# Shaping a minibinder against YbeY

The target was the endoribonuclease YbeY from Limosilactobacillus fermentum, a member of a family involved in ribosomal RNA maturation.

Target sequence: MELQLRDHTEGKLQPSQERLAEKALAQAAERLDVPEQAEMSLTFVLNPEIRELNRDYRGIDRATDVISFAIEDDDDLANLPAEIRAELPVELGDLVISIDKVTEQALFLNHSADRELGYLLVHGFLHLNGYDHEEPADEEKMFTLQEEILDGLGLSR

Its site included an exposed strand (Val66 to Ile71), the loop before it (Ile60 to Asp65), and helices bearing Tyr57, Arg58, Phe108, Leu109, His123 and Phe143. The binder was a 67-residue miniprotein.

Starting design: EIRIFQDEDGEWYRRIEKTAKGYYTLKYKYNDPDESDLDNATFYIYDEDGNEMVFDKDEAKSFLASL

Computed backbone of the complex, before any changes:
């Protein structure tokens, strides 16, 4: 999986956080059997920028922790022969994460900033791959999978 | 087609926490929709049996620290 990483935090993002993001998303992609040609982007921001995005795309004028812009497969593409589909680009979409929210929520929840960052990365990545938590059973499946991936990263509570 | 996911639903945030004592569901609501600060939020924490605890920020933080 190809990851395009962008830093809009004006130097607040730490190199160890970039490495954690690459490791967490690579392990999540492996766990979900994401194709090698799949592409996504990740942009780290501060609260003001994610507030503008939340307002512009969701109509909510408040900072949030993560926004996932998932790209759903076209049904017509699913009807193509398997060997043709394997050559097509796979675009998962985009994640936007506020590092201000990572700090705030880690302190509030009483766990490490690395666990909070890992949680938001994995959670957002599952949304890019069609996971949802609208129903209780879907929620349980999604959070069980998240904790499995986080445990594998050494990021348990 | 593009779908946008975010865990807040208007005034609410929802999350499940795995702890040594089991899973807890955390929900919170900002009392002022223009604030992103938890000082003005109300917290609802549910254990696995669905028992509800209602907290302010300091109470919720203390409870979470006990897990």

All structures and binding effects described here were computed, not measured. Each step changed the baseline, meaning the best design so far. Changed positions belong to the binder; the partners they contact belong to the target.

## 1. L64F

Leu64, in the binder's helix, lay against target Phe108 and Leu109, with a backbone hydrogen bond to Arg157. With phenylalanine there, the modelled interface improved, and this became the baseline. Phe64 kept the same partners, while binder Glu17 gained a hydrogen bond to His111. The larger ring probably covered this hydrophobic patch more fully.

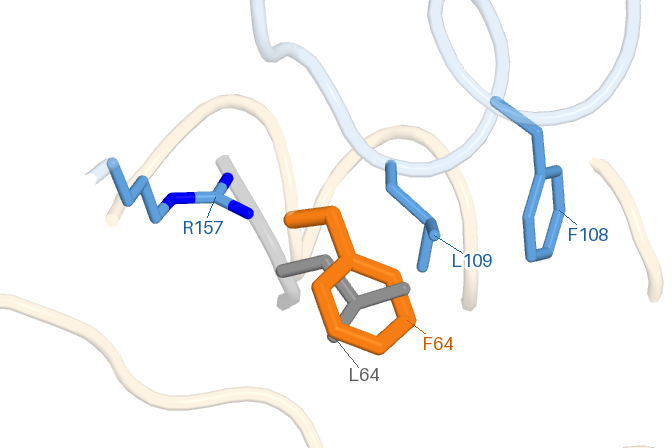
L64F beside target Phe108, Leu109 and Arg157, with the old side chain gray, the new orange and target residues blue. Each close-up shows one of several predicted models, with close polar atoms joined by dashes; a bond that most other predictions lack is treated as absent in the text.

## 2. E8D

Binder Glu8, in a loop, formed a salt bridge with target Arg62 and a backbone hydrogen bond to Arg58. Shortening it left predicted binding about the same, so the baseline stayed. Aspartate made both interactions, suggesting that either acid could reach.

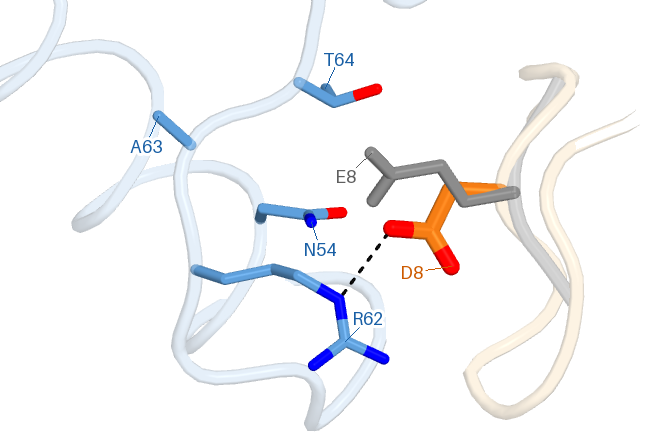
E8D with target Asn54, Arg62, Ala63 and Thr64.

## 3. E11K, T19S and L67F

Among these binder loop residues, Glu11 grazed target Arg62, Thr19 rested on Arg157, and Leu67 only brushed that arginine. The modelled interaction became far weaker, and the changes were dropped. Phe67 leaned on Arg157, but Lys11 and Ser19 found no consistent partner. The binder shifted, and its backbone pairing with Ala70 and Glu72 rearranged. No single change could be blamed.

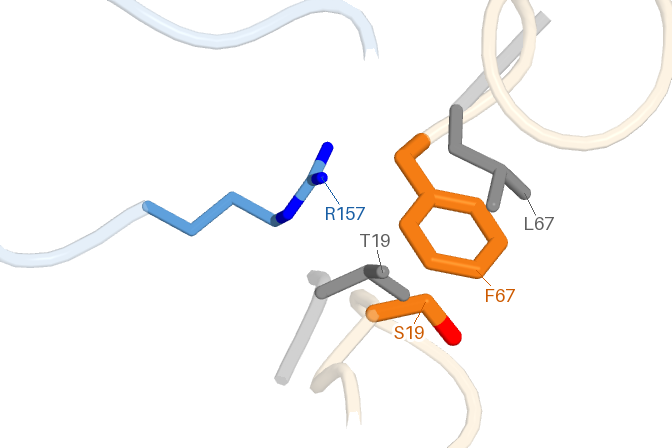
L67F and T19S near target Arg157.

## 4. F5Q

Phe5, on the binder's first strand, paired backbone to backbone with target Ser68 and touched Ser68, Ala70 and His127. The variant was about as likely to bind, by the model, and was not kept. Gln5 retained only His127, now with a hydrogen bond, which may have offset the lost contacts.

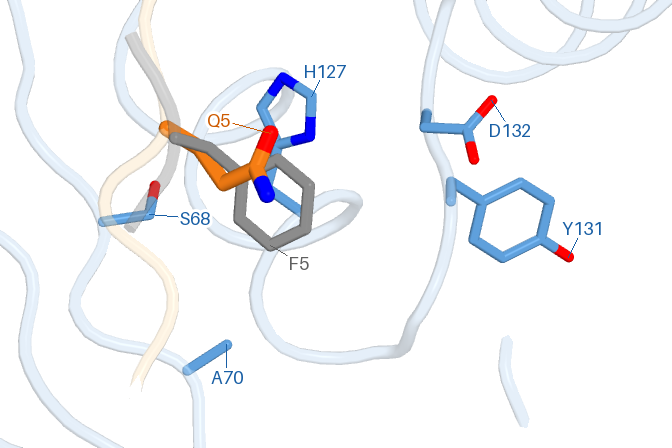
F5Q among target Ser68, Ala70 and His127.

## 5. F64L and A65F

In the binder's helix, Phe64 covered target Phe108 and Leu109, while Ala65 scarcely reached Asn110. The modelled interface deteriorated sharply, leaving the baseline in place. Phe65 met Asn110, but Leu64 held only Phe108, and binder Glu17 lost His111 and Arg115. Since this loss exceeded the gain in step 1, bulk at position 65 probably added to the cost of restoring leucine.

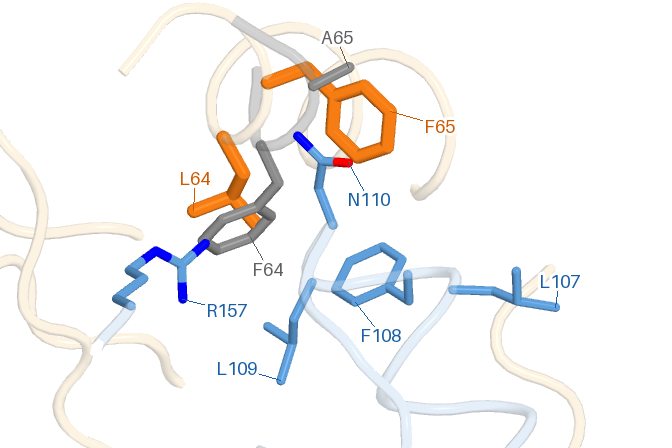
F64L and A65F beside target Phe108, Leu109, Asn110 and Arg157.

## 6. E1N and K57Y

The binder's terminal Glu1 paired its backbone with target Glu72, placing like charges close together, and its helical Lys57 skimmed Phe108. The pair was predicted to improve binding, and both entered the baseline. Asn1 kept the pairing without the acidic side chain, while binder Tyr57 settled against Phe108. Reduced repulsion, added aromatic contact or both could explain the gain.

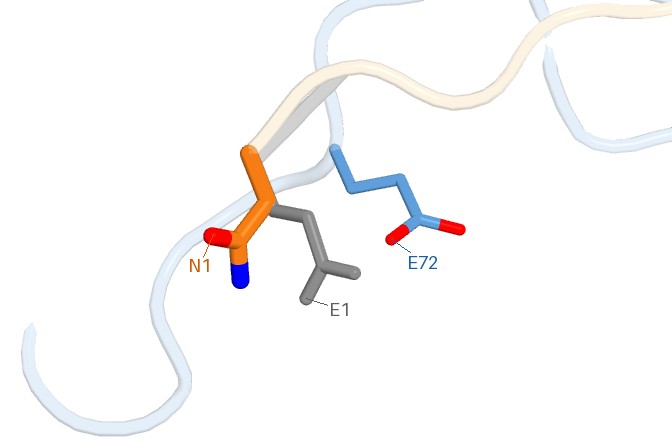
E1N next to target Glu72.

## 7. R15F, K18L and A65F

On the binder's second strand, Arg15 formed a salt bridge with target Glu116 and touched Tyr119, while Lys18 lay along Phe143 and Glu147. Helical Ala65 sat at the fringe of Asn110. By the model, this variant was far less likely to bind, and it was discarded. It could not be placed reliably, so its contacts were unknown. Removing positive charges near target acids may have hurt, as may the recurring Phe65.

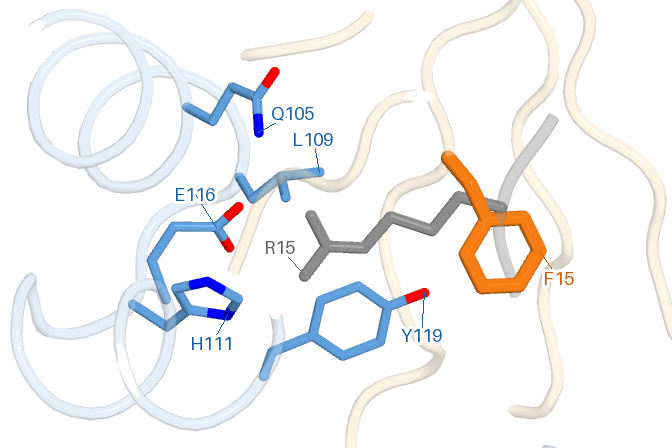
R15F, overlaid on the baseline's pose, with target Leu109, Glu116 and Tyr119.

## 8. Q6F, D34G and E35A

In the binder's loops, Gln6 touched target Arg58 and Ile67 and hydrogen-bonded to Thr64; Asp34 and Glu35 made only glancing contact with Arg51 and Arg62, respectively. The modelled interaction got stronger, and all three were carried forward. Phe6 nestled among target Tyr57, Arg58 and Ile67, while Gly34 and Ala35 made backbone hydrogen bonds to Arg51 and Arg62. The ring plausibly suited its largely nonpolar surroundings, and smaller residues may have let the other loop approach, but these effects were not separated.

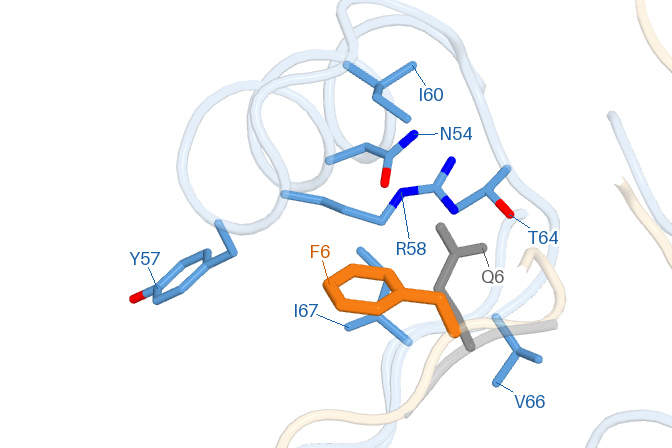
Q6F among target Tyr57, Arg58, Thr64 and Ile67.

## 9. I4L

Ile4, on the binder's first strand, sat against target Tyr57 and Phe69. Predicted binding hardly moved, and isoleucine stayed. Leucine touched the same rings, which apparently accepted either aliphatic shape.

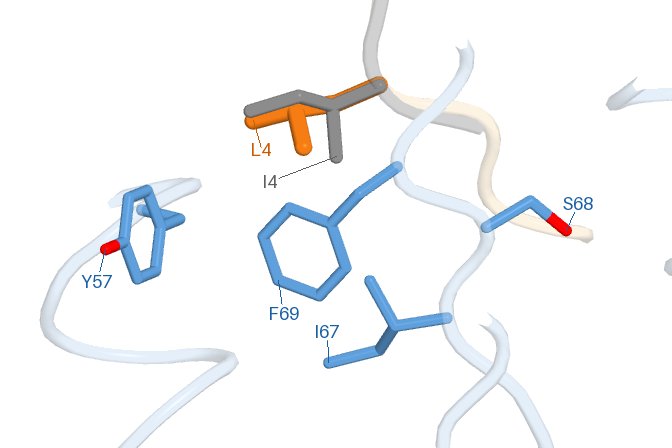
I4L against target Tyr57 and Phe69.

## 10. Y13E and K61W

Tyr13, on the binder's second strand, touched and hydrogen-bonded to target Asp65; helical Lys61 lay across Leu107 and Phe108. These changes were predicted to impair binding and were rejected. Trp61 kept the lysine's partners, but Glu13 replaced a hydrogen bond with neighboring negative charges. That repulsion was a plausible cause, although the tryptophan may have contributed.

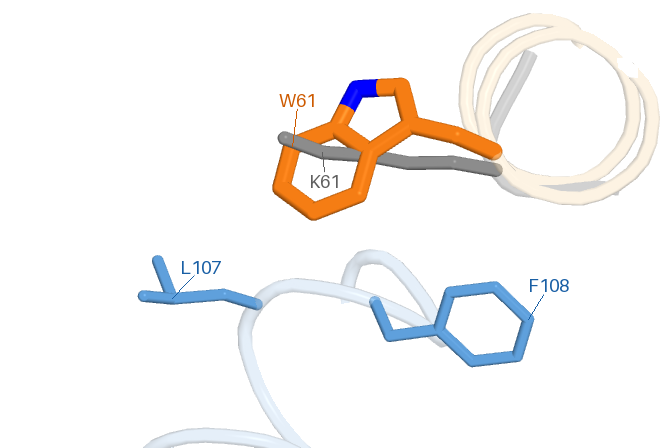
K61W beside target Leu107 and Phe108.

## 11. E17K and Y23V

Glu17, on the binder's second strand, formed salt bridges with target Arg115 and Arg157 and a hydrogen bond to His111. Tyr23, on the third strand, lightly touched Phe143. The modelled interface was essentially no better or worse, so the baseline stood. Lys17 lost the bridges but hydrogen-bonded to His111 and the Leu109 backbone, and Val23 rested on Phe143. These contacts may have compensated for the charge reversal.

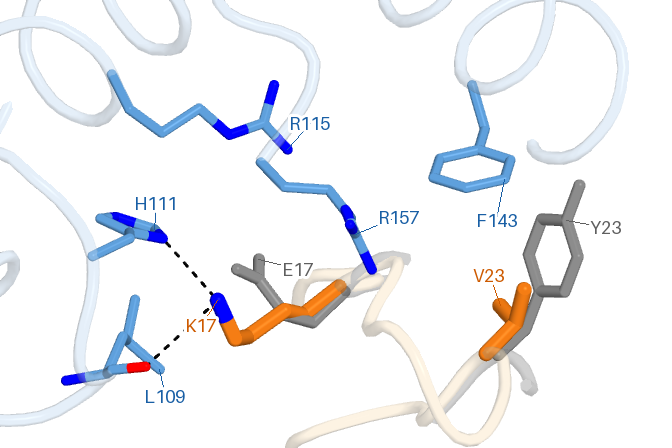
E17K and Y23V with target Leu109, His111, Arg115, Phe143 and Arg157.

## 12. F5I, T19G and L38Y

The binder's strand residue Phe5 contacted target Ser68, Ala70 and His127. In its loops, Thr19 touched Arg157, and Leu38 lay against Glu104 and Phe108. Predicted binding fell steeply, and nothing was retained. The binder moved: Ile5 kept only Ala70, Gly19 had no lasting contact, and Tyr38 hydrogen-bonded to Gln105 instead of covering Phe108. Thr19 had also been replaced in step 3, hinting that it helped hold the pose, though neither step isolated it.

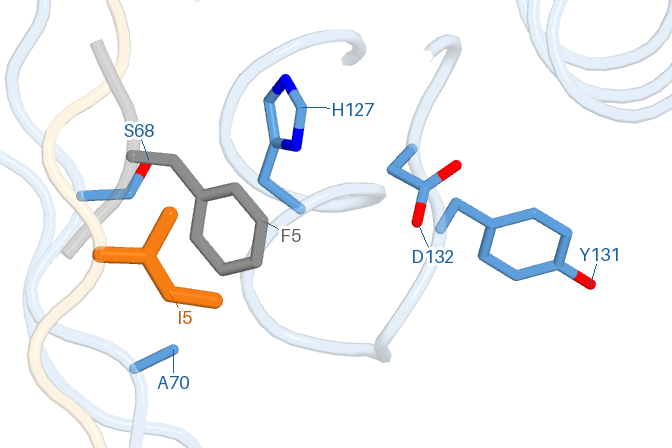
F5I near target Ser68, Ala70 and His127.

## 13. L26M

Leu26, on the binder's third strand, was marginally in contact with target Phe108 and Leu109. Methionine made little difference to the modelled interaction and was not adopted. It reached Phe108 more fully, but that ring may already have been well covered.

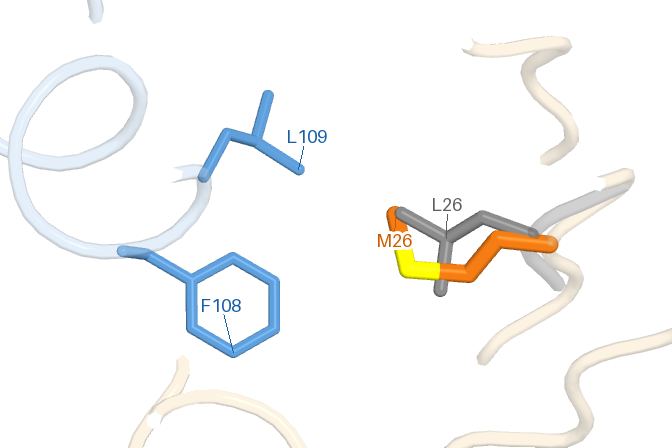
L26M near target Phe108 and Leu109.

## 14. Y30N and K61N

Tyr30, on the binder's third strand, leaned on target Arg62 and hydrogen-bonded to Lys101, while helical Lys61 spanned Leu107 and Phe108. The asparagines made the design much less likely to bind, by the model, and were abandoned. No dependable placement emerged. Short polar side chains probably could not replace the tyrosine's ring or the lysine's long carbon chain, but either loss might have dominated.

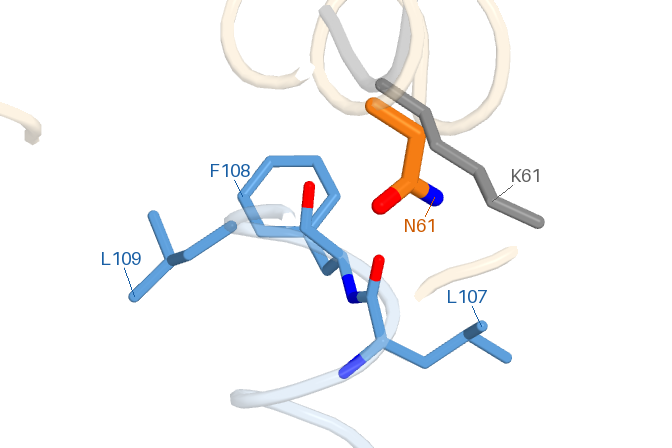
K61N, superimposed on the baseline's pose, with target Leu107, Phe108 and Leu109.

## 15. F64A

The binder's helical Phe64 still covered target Phe108 and Leu109. Trimming it weakened the modelled interaction, so phenylalanine remained. Ala64 kept Leu109 and the backbone bond to Arg157 but lost Phe108, and binder Glu17 lost His111. Together with step 1, this suggested that the patch preferred a large hydrophobic side chain.

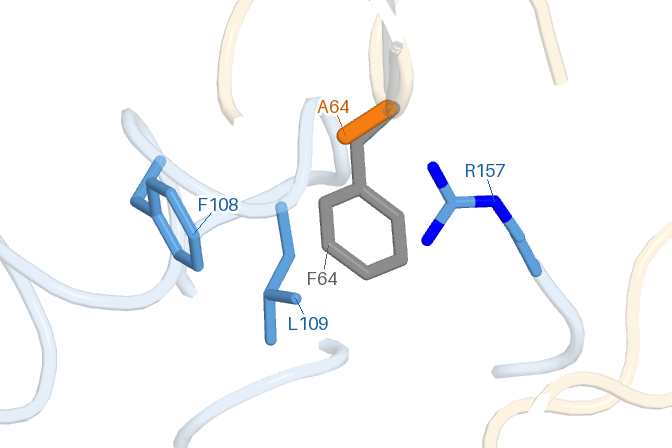
F64A with target Phe108, Leu109 and Arg157.

## 16. I2T and F5V

On the binder's first strand, Ile2 loosely bordered target Phe69, Ala70 and Ile71, while Phe5 contacted Ser68, Ala70 and His127. The prediction for binding stayed level, and the baseline was unchanged. Thr2 touched Phe69; Val5 kept His127 and the backbone pairing with Ser68. As in step 4, the ring at position 5 seemed dispensable.

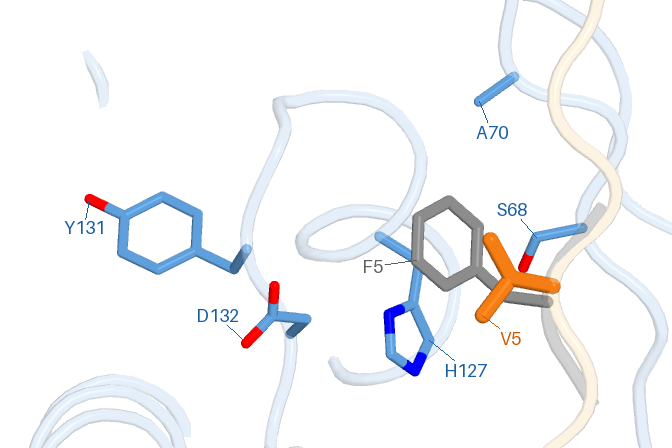
F5V among target Ser68, Ala70 and His127.

## 17. D7H and S36F

In the binder's loops, Asp7 hydrogen-bonded to target His123 while sitting near the like-charged Asp65. Ser36 hydrogen-bonded to the Ala63 backbone and, through its own backbone, to Lys101. The modelled interface deteriorated, and neither change was kept. His7 gained hydrogen bonds to Asp65 and Tyr119, but Phe36 lost the serine's bonds and merely grazed Arg62. Binder Tyr30 and Gly34 also lost hydrogen bonds, so disruption of this region may have outweighed any benefit from histidine.

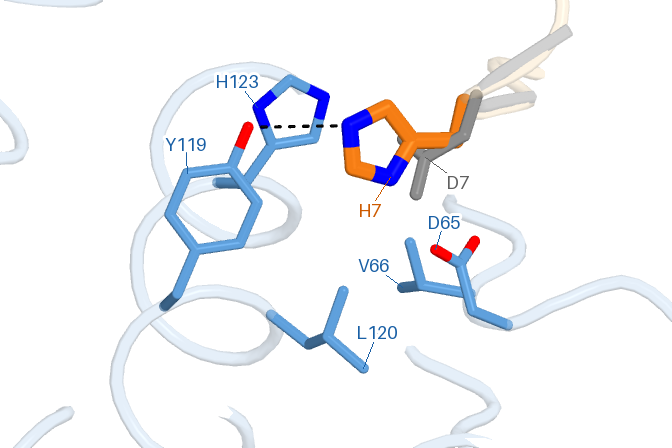
D7H with target Asp65, Tyr119 and His123.

## The resulting design

The best design came from step 8 and carried E1N, Q6F, D34G, E35A, K57Y and L64F. Its interface was confidently modelled, and it was predicted to bind far better than the starting design.

Final sequence: NIRIFFDEDGEWYRRIEKTAKGYYTLKYKYNDPGASDLDNATFYIYDEDGNEMVFDYDEAKSFFASL

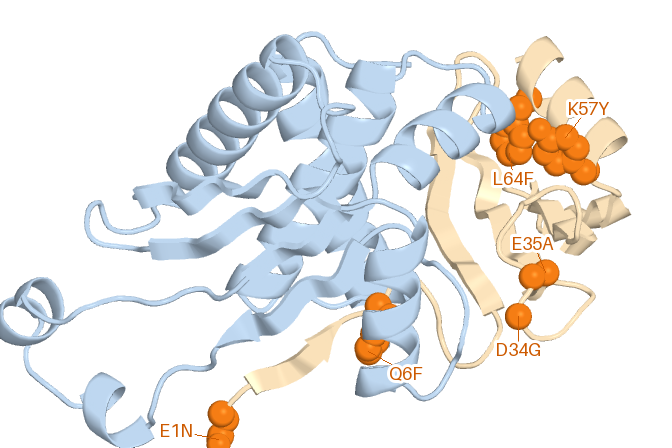
The final complex, with the target pale blue, the binder pale orange and side chains differing from the start as orange spheres.

## What this target wants

The predictions favored hydrophobic cover for target Phe108 and Leu109. Phenylalanine at binder position 64 had the clearest support, with binder Leu38, Phe43, Tyr57, Ala60 and Lys61 also surrounding Phe108. They also favored backbone pairing from binder positions 1, 3 and 5 to target Glu72, Ala70 and Ser68, with an aliphatic residue at 4 and some freedom of side chain at 5.

On evidence from combined changes, the predictions favored a neutral residue at binder position 1, an aromatic at 6, and small residues at 34 to 36. They supported keeping binder Tyr13 for target Asp65, Tyr30 for Arg62 and Lys101, Thr19 for Arg157, and the positive Arg15 and Lys18 for Glu116 and Asp151.

Features to avoid, by the model, were a smaller side chain at binder position 64 and, less certainly, bulk at 36 or 65, an acid at 13, and short polar residues at 30 and 61.